# Side-chain swaps in a minibinder against an anti-sigma factor antagonist

The target is an anti-sigma factor antagonist from Bacteroidota, possibly a single domain of it: MKITIDRTDEGFLVVLNGRVDTTNYNAFENSIAHLYNEKGAAIYLDCSGLDYISSSGLRIFLTLQKKVKVQGGMLKIFAMQPQIKEIFDISGFSSIFSIYPDYETAKHAG

The starting design is an 83-residue minibinder: DNERRELFEEEIKMLEMFLEEAEEEKREVQERMEEEADDDDDDDGEEREEAREEIKEIDEFLEILQARLEILKERKEREEEKQ

Modelled complex:
């Protein structure tokens, strides 16, 4: 799994590539944990390269959203692959997260 | 109908698998925390507090999944009553 994080005019662009599973979820969380302290940050999470997510990965998405909201920010997810979206739908998490088809839509949503 | 009931059954199985995975993750964190308690020198410090926080987050996640599971089970029962 590879993660890149870039500061942009809109906030932070986080790009996920590969898998989040029980073997690497701690490394995933460690890579993004500095975002928990960014006050008022808009976090844009590019999931176009995310091929698999375990329950531990899903939990970290929830933790990220909660901690970012506590700091007055927001999390916007975009470009989710259909099989990942199905996992979110089944888990009831689609209503918890702001999910968009692409980055441009996410930026202008509000 | 049978297609909707079968879909609910598959969704329930997925949630049950996620719950089991989260319970296993929780057990692993609890074992780590017990290991630090056995090293009961001074303060367990940040590591023990981080484990407690992780357990709390796992418990909250479990609550969300369990609530969703109950909803899907209720929907499946309603589909069975229509049949």
């Amino acid at each position: 799994m590879k993660i890149t994080i870039d500061r942009t005019d809109e906030g932070f662009l986080v790009v996920l590539n590969g898998r989040v599973d029980t073997t690497n979820y701690n490394a995933f969380e460690n890579s993004i944990a500095h975002l928990y302290n960014e006050k008022g940050a808009a976090i844009y999470l590019d999931c176009s390269g995310l091929d698999y997510i375990s329950s531990s990965g899903l939990r970290i998405f929830l933790t990220l959203q909660k901690k970012v909201k506590v700091q007055g920010g927001m999390l916007k997810i975009f470009a989710m692959q259909p099989q990942i979206k199905e996992i979110f739908d089944i888990s009831g998490f689609s209503s918890i997260f702001s999910i968009y088809p692409d980055y441009e839509t996410a930026k202008h949503a509000g | 109908d049978n297609e909707r009931r079968e879909l609910f059954e598959e969704e329930i199985k997925m949630l049950e698998m996620f719950l089991e995975e989260a319970e296993e993750e929780k057990r692993e964190v609890q074992e780590r925390m017990e290991e630090e308690a056995d090293d009961d020198d001074d303060d367990d410090g940040e590591e023990r507090e981080e484990a407690r926080e992780e357990i709390k987050e796992i418990d909250e996640f479990l609550e969300i999944l369990q609530a969703r599971l109950e909803i899907l089970k209720e929907r499946k029962e309603r589909e069975e009553e229509k049949q």

Every structure and outcome here comes from prediction, and none has been measured.

The site is mostly helical. The target offers a hydrophobic patch (Leu58, Leu62, Ile87, Ile90, Phe93), a hydrogen-bonding spot at Ser55, and a charged edge (Glu29, Arg59, Lys66, Lys67).

The binder lays two helices across it. Helix 1 brings Glu11, Met14, Leu15 and Phe18 to the patch and its rim, and Glu21 to target Ser55. Helix 2 covers target Phe93 with Phe61, Ile64 and Leu65, while its Arg68 hydrogen-bonds to the target backbone. Binder Glu25, Glu54, Glu57 and Glu60 form salt bridges along the charged edge. All swaps are in the binder.

## p.Glu54Gln/p.Ile58Leu/p.Leu65Lys

These swaps bring a large predicted loss against the starting design. Binder positions 54 and 58 both let go of target Arg59, and Lys65 only grazes target Asp89, Ile90 and Gly92, whereas leucine rested on Phe93. The binder adopts a different pose, perhaps because a salt bridge and hydrophobic packing disappear together. The starting design stays.

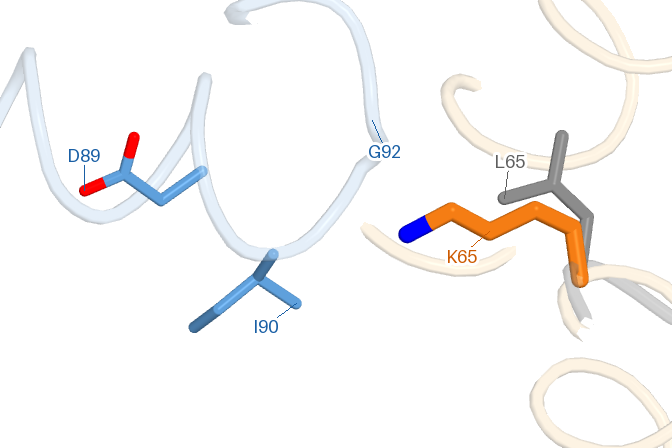
p.Leu65Lys near target Asp89, Ile90 and Gly92, with the old binder laid onto the new pose (old side chain gray, new orange, target blue). Only one of the repeated predictions is pictured each time, with dashes for its possible hydrogen bonds; the text counts only contacts that most of the models share.

## p.Glu25Tyr/p.Ile58Ala/p.Ile64Leu

The modelled interaction is essentially unchanged. The binder's new Tyr25 lies against target Tyr25 and Arg59, Ala58 loses contact, and Leu64 keeps target Phe93 but not Leu62. All three salt bridges to target Arg59 vanish, so aromatic packing may be compensating. The swaps are not kept.

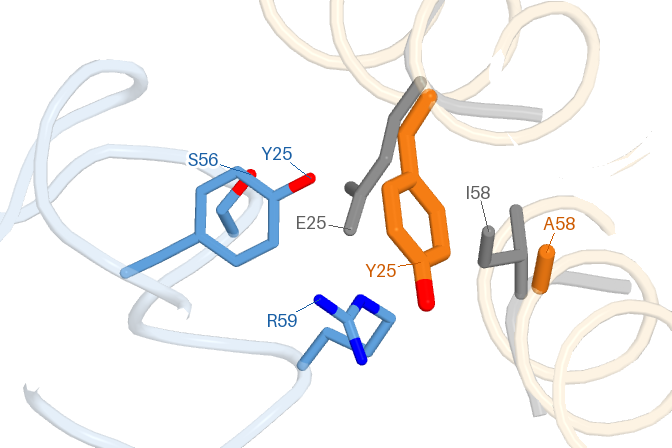
p.Glu25Tyr and p.Ile58Ala beside target Tyr25, Ser56 and Arg59.

## p.Phe18Leu/p.Ile58Thr/p.Phe61Leu

Here there is a predicted gain. Binder Leu18 keeps target Leu58, gives up Ser54 and Ile87, and makes a backbone hydrogen bond to Ser55. Binder Leu61 still covers target Ser55, Arg59 and Phe93, while Thr58 only brushes Arg59. Smaller side chains may let the helices settle better, though no swap is tested alone. This becomes the best design so far, and all three carry forward.

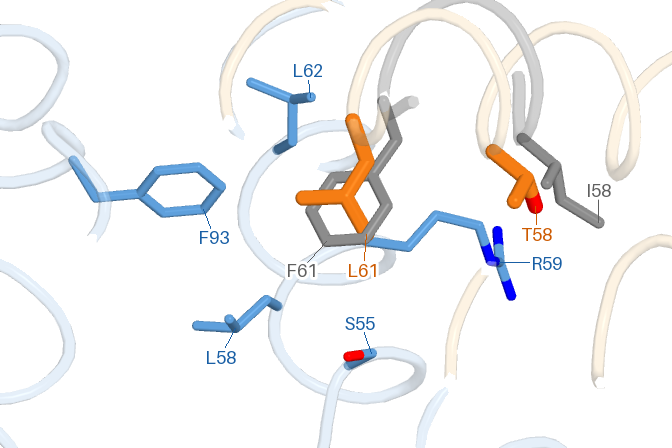
p.Phe61Leu and p.Ile58Thr with target Ser55, Leu58, Arg59 and Phe93.

## p.Ala22Tyr/p.Glu25Leu/p.Glu57Gln/p.Glu60Gln

The combination is computed to be highly unfavorable, and no reliable pose emerges. In the best design so far, binder Glu57 pairs with target Arg59 and Lys67, Glu60 with Lys66, and Glu25 hydrogen-bonds to Ser56. Glutamine keeps roughly glutamate's shape but cannot form salt bridges. The bulky tyrosine may also crowd target Ser55.

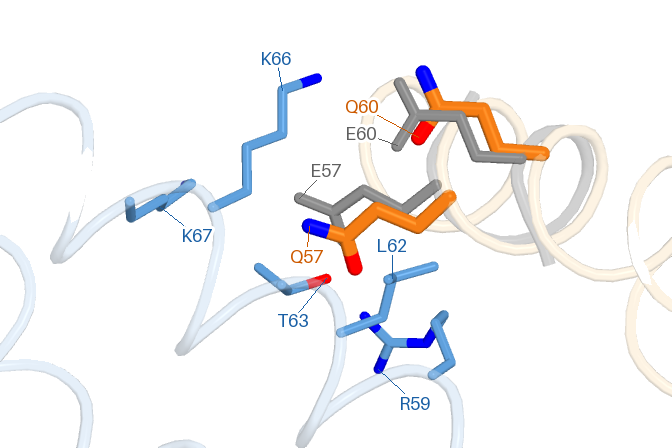
p.Glu57Gln and p.Glu60Gln laid onto the earlier pose, near target Arg59, Lys66 and Lys67.

## p.Glu21Met/p.Glu54Gly/p.Glu60Lys

This design is far inferior by the score, and its placement is uncertain. Methionine cannot replace the hydrogen bonds from binder Glu21 to the side chain and backbone of target Ser55. Glycine removes the side chain that touched target Tyr25 and Arg59, and Lys60 would face target Lys66 with a like charge. Any of these could contribute.

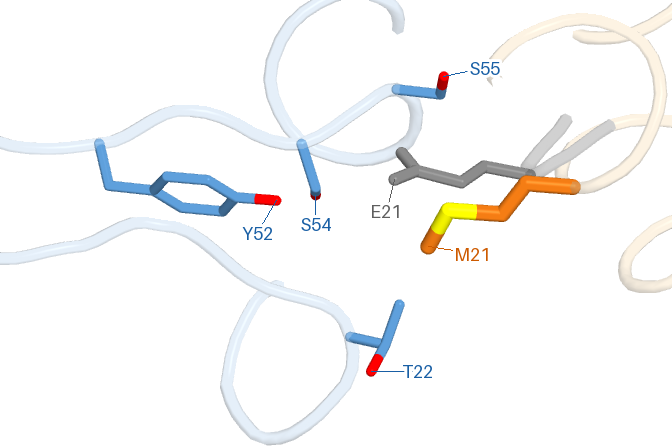
p.Glu21Met laid onto the earlier pose, near target Tyr52, Ser54 and Ser55.

## p.Glu21Phe/p.Glu25Tyr/p.Leu65Gly

The modelled interaction gets much weaker, with no dependable pose. Rings replace the binder carboxylates that bonded to target Ser55 and Ser56, and glycine removes packing on target Ser91 while likely loosening helix 2. Tyrosine at binder position 25 was tolerated earlier, in a different background, so suspicion falls more on the other two swaps.

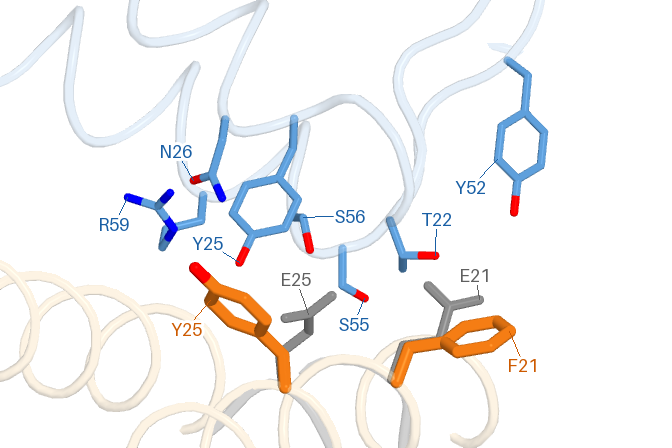
p.Glu21Phe and p.Glu25Tyr laid onto the earlier pose, near target Tyr25, Ser55, Ser56 and Arg59.

## p.Ala22Pro/p.Glu57Ala/p.Leu65His

A large predicted loss follows, and the binder cannot be placed with confidence. Proline probably distorts helix 1 beside target Ser55. Alanine removes binder Glu57's salt bridges and its hydrogen bond to target Thr63, while histidine puts a polar ring where leucine met target Ser91.

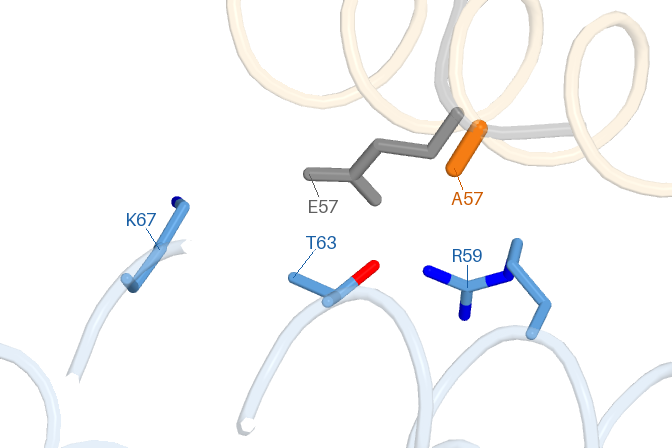
p.Glu57Ala laid onto the earlier pose, near target Arg59, Thr63 and Lys67.

## p.Glu11Ser/p.Leu15Ile/p.Glu21Ala/p.Leu61Met

By the score, this design is much inferior. The binder shifts: position 11 moves from target Ile90 to Ser91, position 15 to Phe93, and position 21 from Ser55 to Arg59. Binder Met61 touches target Leu62 instead of Ser55, Arg59 and Phe93. Losing Glu21's hydrogen bonds may free the binder to slide.

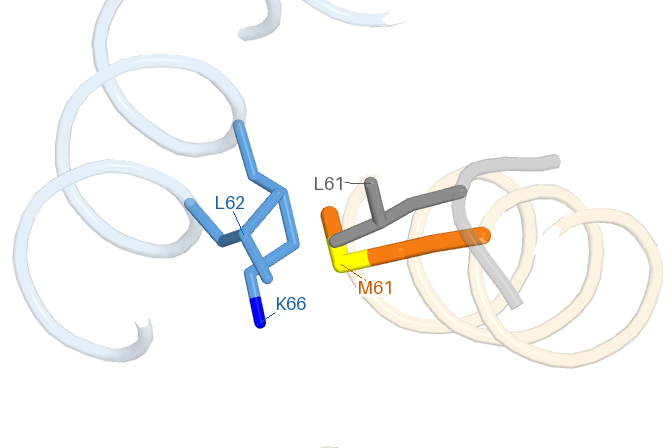
p.Leu61Met near target Leu62 and Lys66, with the old binder laid onto the new pose.

## p.Glu11Tyr/p.Met14Ala/p.Glu21Ala/p.Glu25Ile

These changes are computed to be very unfavorable and leave the pose unresolved. Binder positions 21 and 25 lose the groups that bonded to target Ser55 and Ser56. Ala14 offers little to replace methionine's packing on target Ile87 and Ile90. What Tyr11 does beside target Ile90 cannot be separated from these losses.

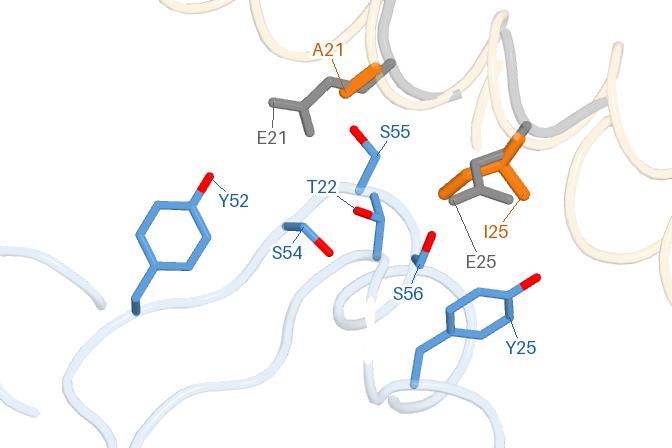
p.Glu25Ile and p.Glu21Ala laid onto the earlier pose, near target Tyr25, Ser55 and Ser56.

## p.Glu25Gln/p.Glu54Leu/p.Glu57Ile/p.Leu61Lys

The predicted loss is large, and no trustworthy pose is found. Three binder acids disappear from around target Arg59. Lysine brings a positive charge to where binder Leu61 packed on that arginine and on target Phe93, plausibly adding both repulsion and the cost of burying a charge.

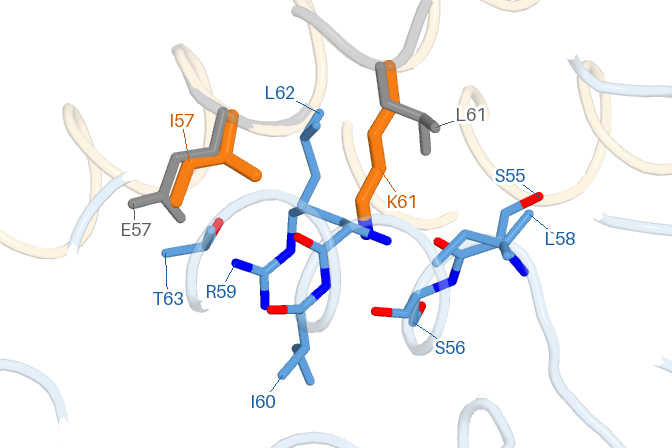
p.Glu57Ile and p.Leu61Lys laid onto the earlier pose, near target Leu58, Arg59 and Thr63.

## p.Glu10Arg/p.Val29Phe/p.Glu54Arg

The modelled interaction gets stronger. Binder Phe29 reaches target Arg59, which valine did not. Binder Arg54 trades contacts with target Tyr25 and Arg59 for a salt bridge to Glu29, although it lies near Arg59's like charge. Binder Arg10 just reaches target Glu86. Elsewhere, binder Glu25 regains its bridge to Arg59, while Glu57 loses its bridge to Lys67. The new contacts seem to outweigh the costs, and all three swaps enter the best design so far.

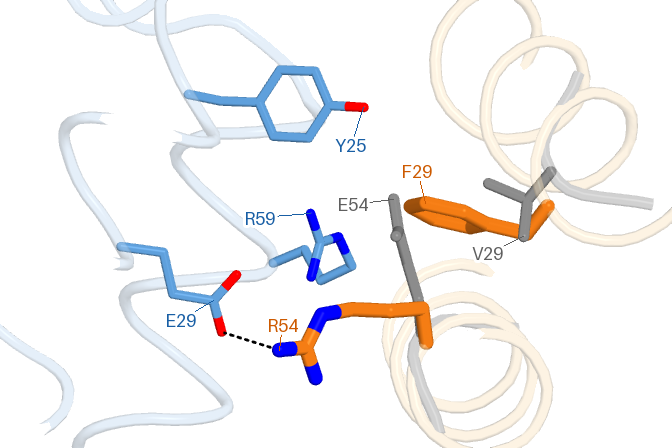
p.Glu54Arg and p.Val29Phe with target Tyr25, Glu29 and Arg59.

## p.Arg10Tyr/p.Met33Leu/p.Glu57Asp

The score rates this design about level with the best design so far. Binder Tyr10 hydrogen-bonds to target Glu86, and position 33 stays off the interface. The shorter Asp57 still touches target Arg59 and Thr63 but moves its salt bridge from Arg59 to Lys66. Either acid appears workable here, though the swaps are not retained.

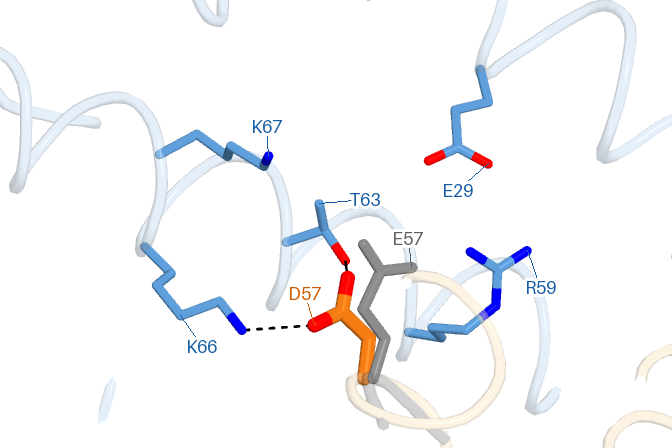
p.Glu57Asp among target Arg59, Thr63, Lys66 and Lys67.

## p.Glu11Asp/p.Glu25Asp/p.Phe29Lys

This set gives a predicted loss. Binder Asp25 bonds to target Tyr25 but loses Ser56 and Arg59, presumably for lack of reach. Binder Lys29 also bonds to that tyrosine, yet replaces ring packing on Arg59 with a like charge. Binder Asp11 keeps target Ile90 but sits near the negative Glu86. The added repulsions may outweigh the new hydrogen bonds.

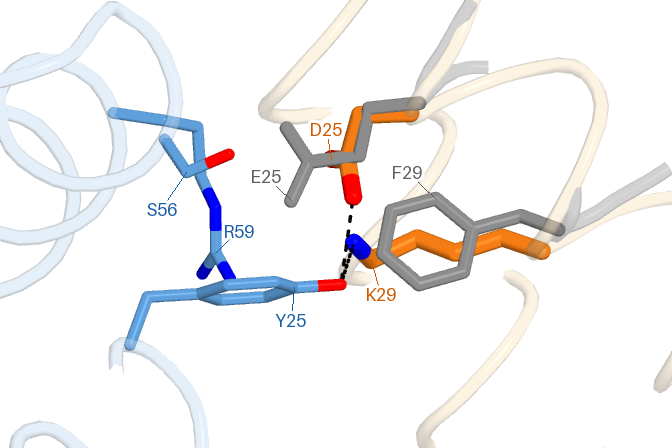
p.Glu25Asp and p.Phe29Lys with target Tyr25, Ser56 and Arg59.

## p.Met14Ile/p.Asp40Gly/p.Glu79Ala

Predicted binding hardly moves. Binder Ile14 keeps target Ile90 and lets go of Ile87, suggesting that the latter contact is dispensable, while binder Phe29 picks up target Tyr25. Binder positions 40, in the loop, and 79, on helix 2, make no lasting contact before or after. Nothing carries forward.

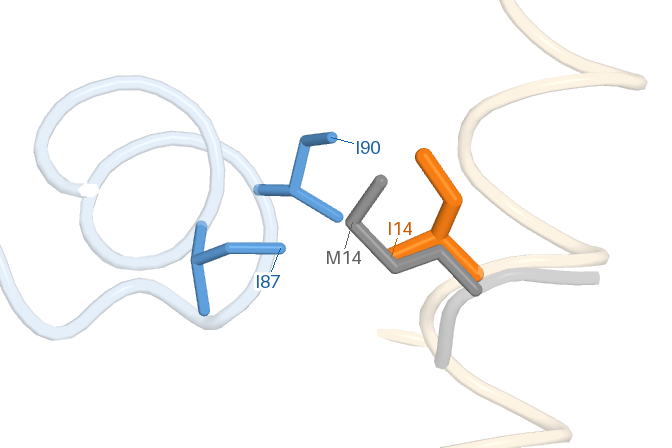
p.Met14Ile beside target Ile87 and Ile90.

## p.Met14Phe/p.Leu15Ser/p.Glu60Gln

The design is computed to be unfavorable. Binder Phe14 covers target Ile87 and Ile90 as methionine did, but Ser15 only skims Ile90, where leucine packed on both Ile90 and Ser91. Binder Gln60 reduces the salt bridge with target Lys66 to a hydrogen bond. These two losses are the likelier causes.

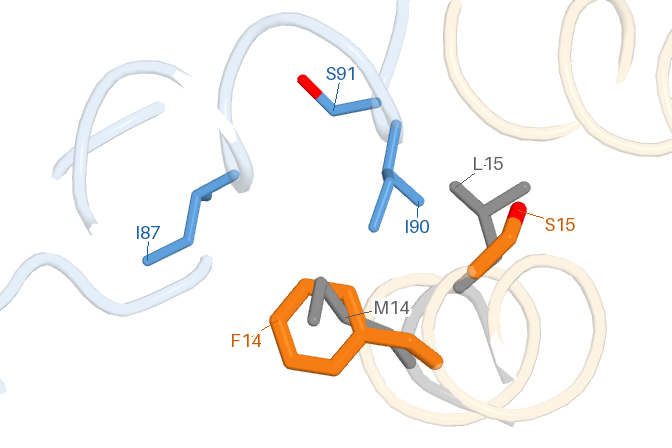
p.Met14Phe and p.Leu15Ser with target Ile87, Ile90 and Ser91.

## p.Ala22Leu/p.Glu25Thr/p.Glu60Leu

The modelled interaction becomes far weaker. Binder Leu22 gains packing and a backbone hydrogen bond at target Ser55, but Thr25 exchanges Ser56 and Arg59 for contact with target Tyr25, and Leu60 abandons Lys66. Binder Leu15, Leu61 and Ile64 each lose a contact too. The added packing apparently cannot offset this along with two missing salt bridges.

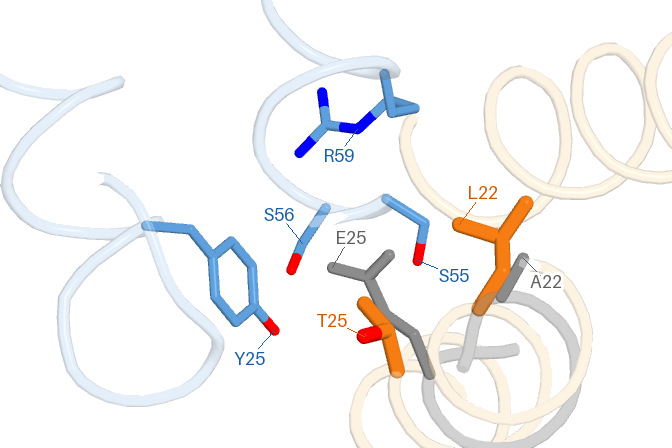
p.Glu25Thr and p.Ala22Leu with target Tyr25, Ser55, Ser56 and Arg59.

## p.Glu11Trp/p.Met14Val/p.Glu60Asp/p.Ile64Val

This design is superior by the score. Binder Trp11 spreads over target Asp89 as well as Ile90, Val14 keeps Ile90, and Asp60 preserves the bridge to Lys66. Binder Val64 holds target Phe93 and Ile96 while releasing Leu62. Elsewhere, binder Leu61 gains target Leu58, Arg68 regains Asp89's backbone, and Ala22 takes over from Leu18 in bonding to Ser55. A broad ring combined with shorter side chains may seat the binder better, but no single swap can be credited. All four are kept.

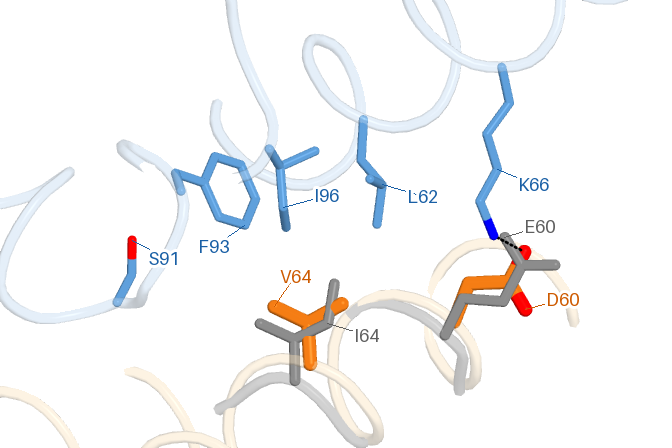
p.Ile64Val and p.Glu60Asp with target Leu62, Lys66, Phe93 and Ile96.

## The resulting binder

That last design is the best overall, with a confidently modelled interface and a large predicted gain over the start: DNERRELFERWIKVLEMLLEEAEEEKREFQERMEEEADDDDDDDGEEREEARERIKETDDLLEVLQARLEILKERKEREEEKQ

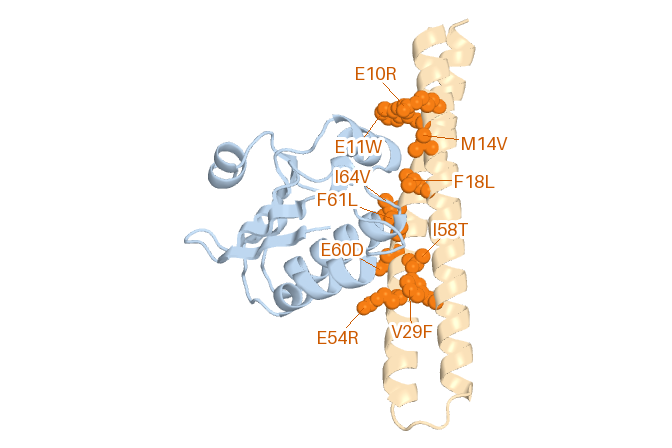
The final complex, target pale blue and binder pale orange, with side chains that differ from the start as orange spheres.

## What this target asks of a binder

Because the swaps come in groups, these preferences are inferences. Over the target's hydrophobic patch, the predictions favor modest aliphatic side chains: binder Val14 on Ile90, Leu18 on Leu58, and Leu61 and Val64 on Phe93. At the rim they favor Trp11 over target Asp89 and Ile90, with leucine retained at binder positions 15 and 65. Binder Arg68, never varied, holds the target backbone nearby.

At target Ser55, they favor binder Glu21 beside a small Ala22. Every design replacing either has a large predicted loss.

Along the charged edge, they favor acids at binder positions 57 and 60, facing target Arg59 and Lys66, and glutamate at 25, although tyrosine is tolerated there once. Binder Phe29 lies on target Tyr25 and Arg59, while Arg10 and Arg54 pair with target Glu86 and Glu29.

The predictions argue against neutralizing binder positions 21, 57 or 60, placing lysine at 29, 60, 61 or 65, and putting proline or glycine in the contacting parts of the helices.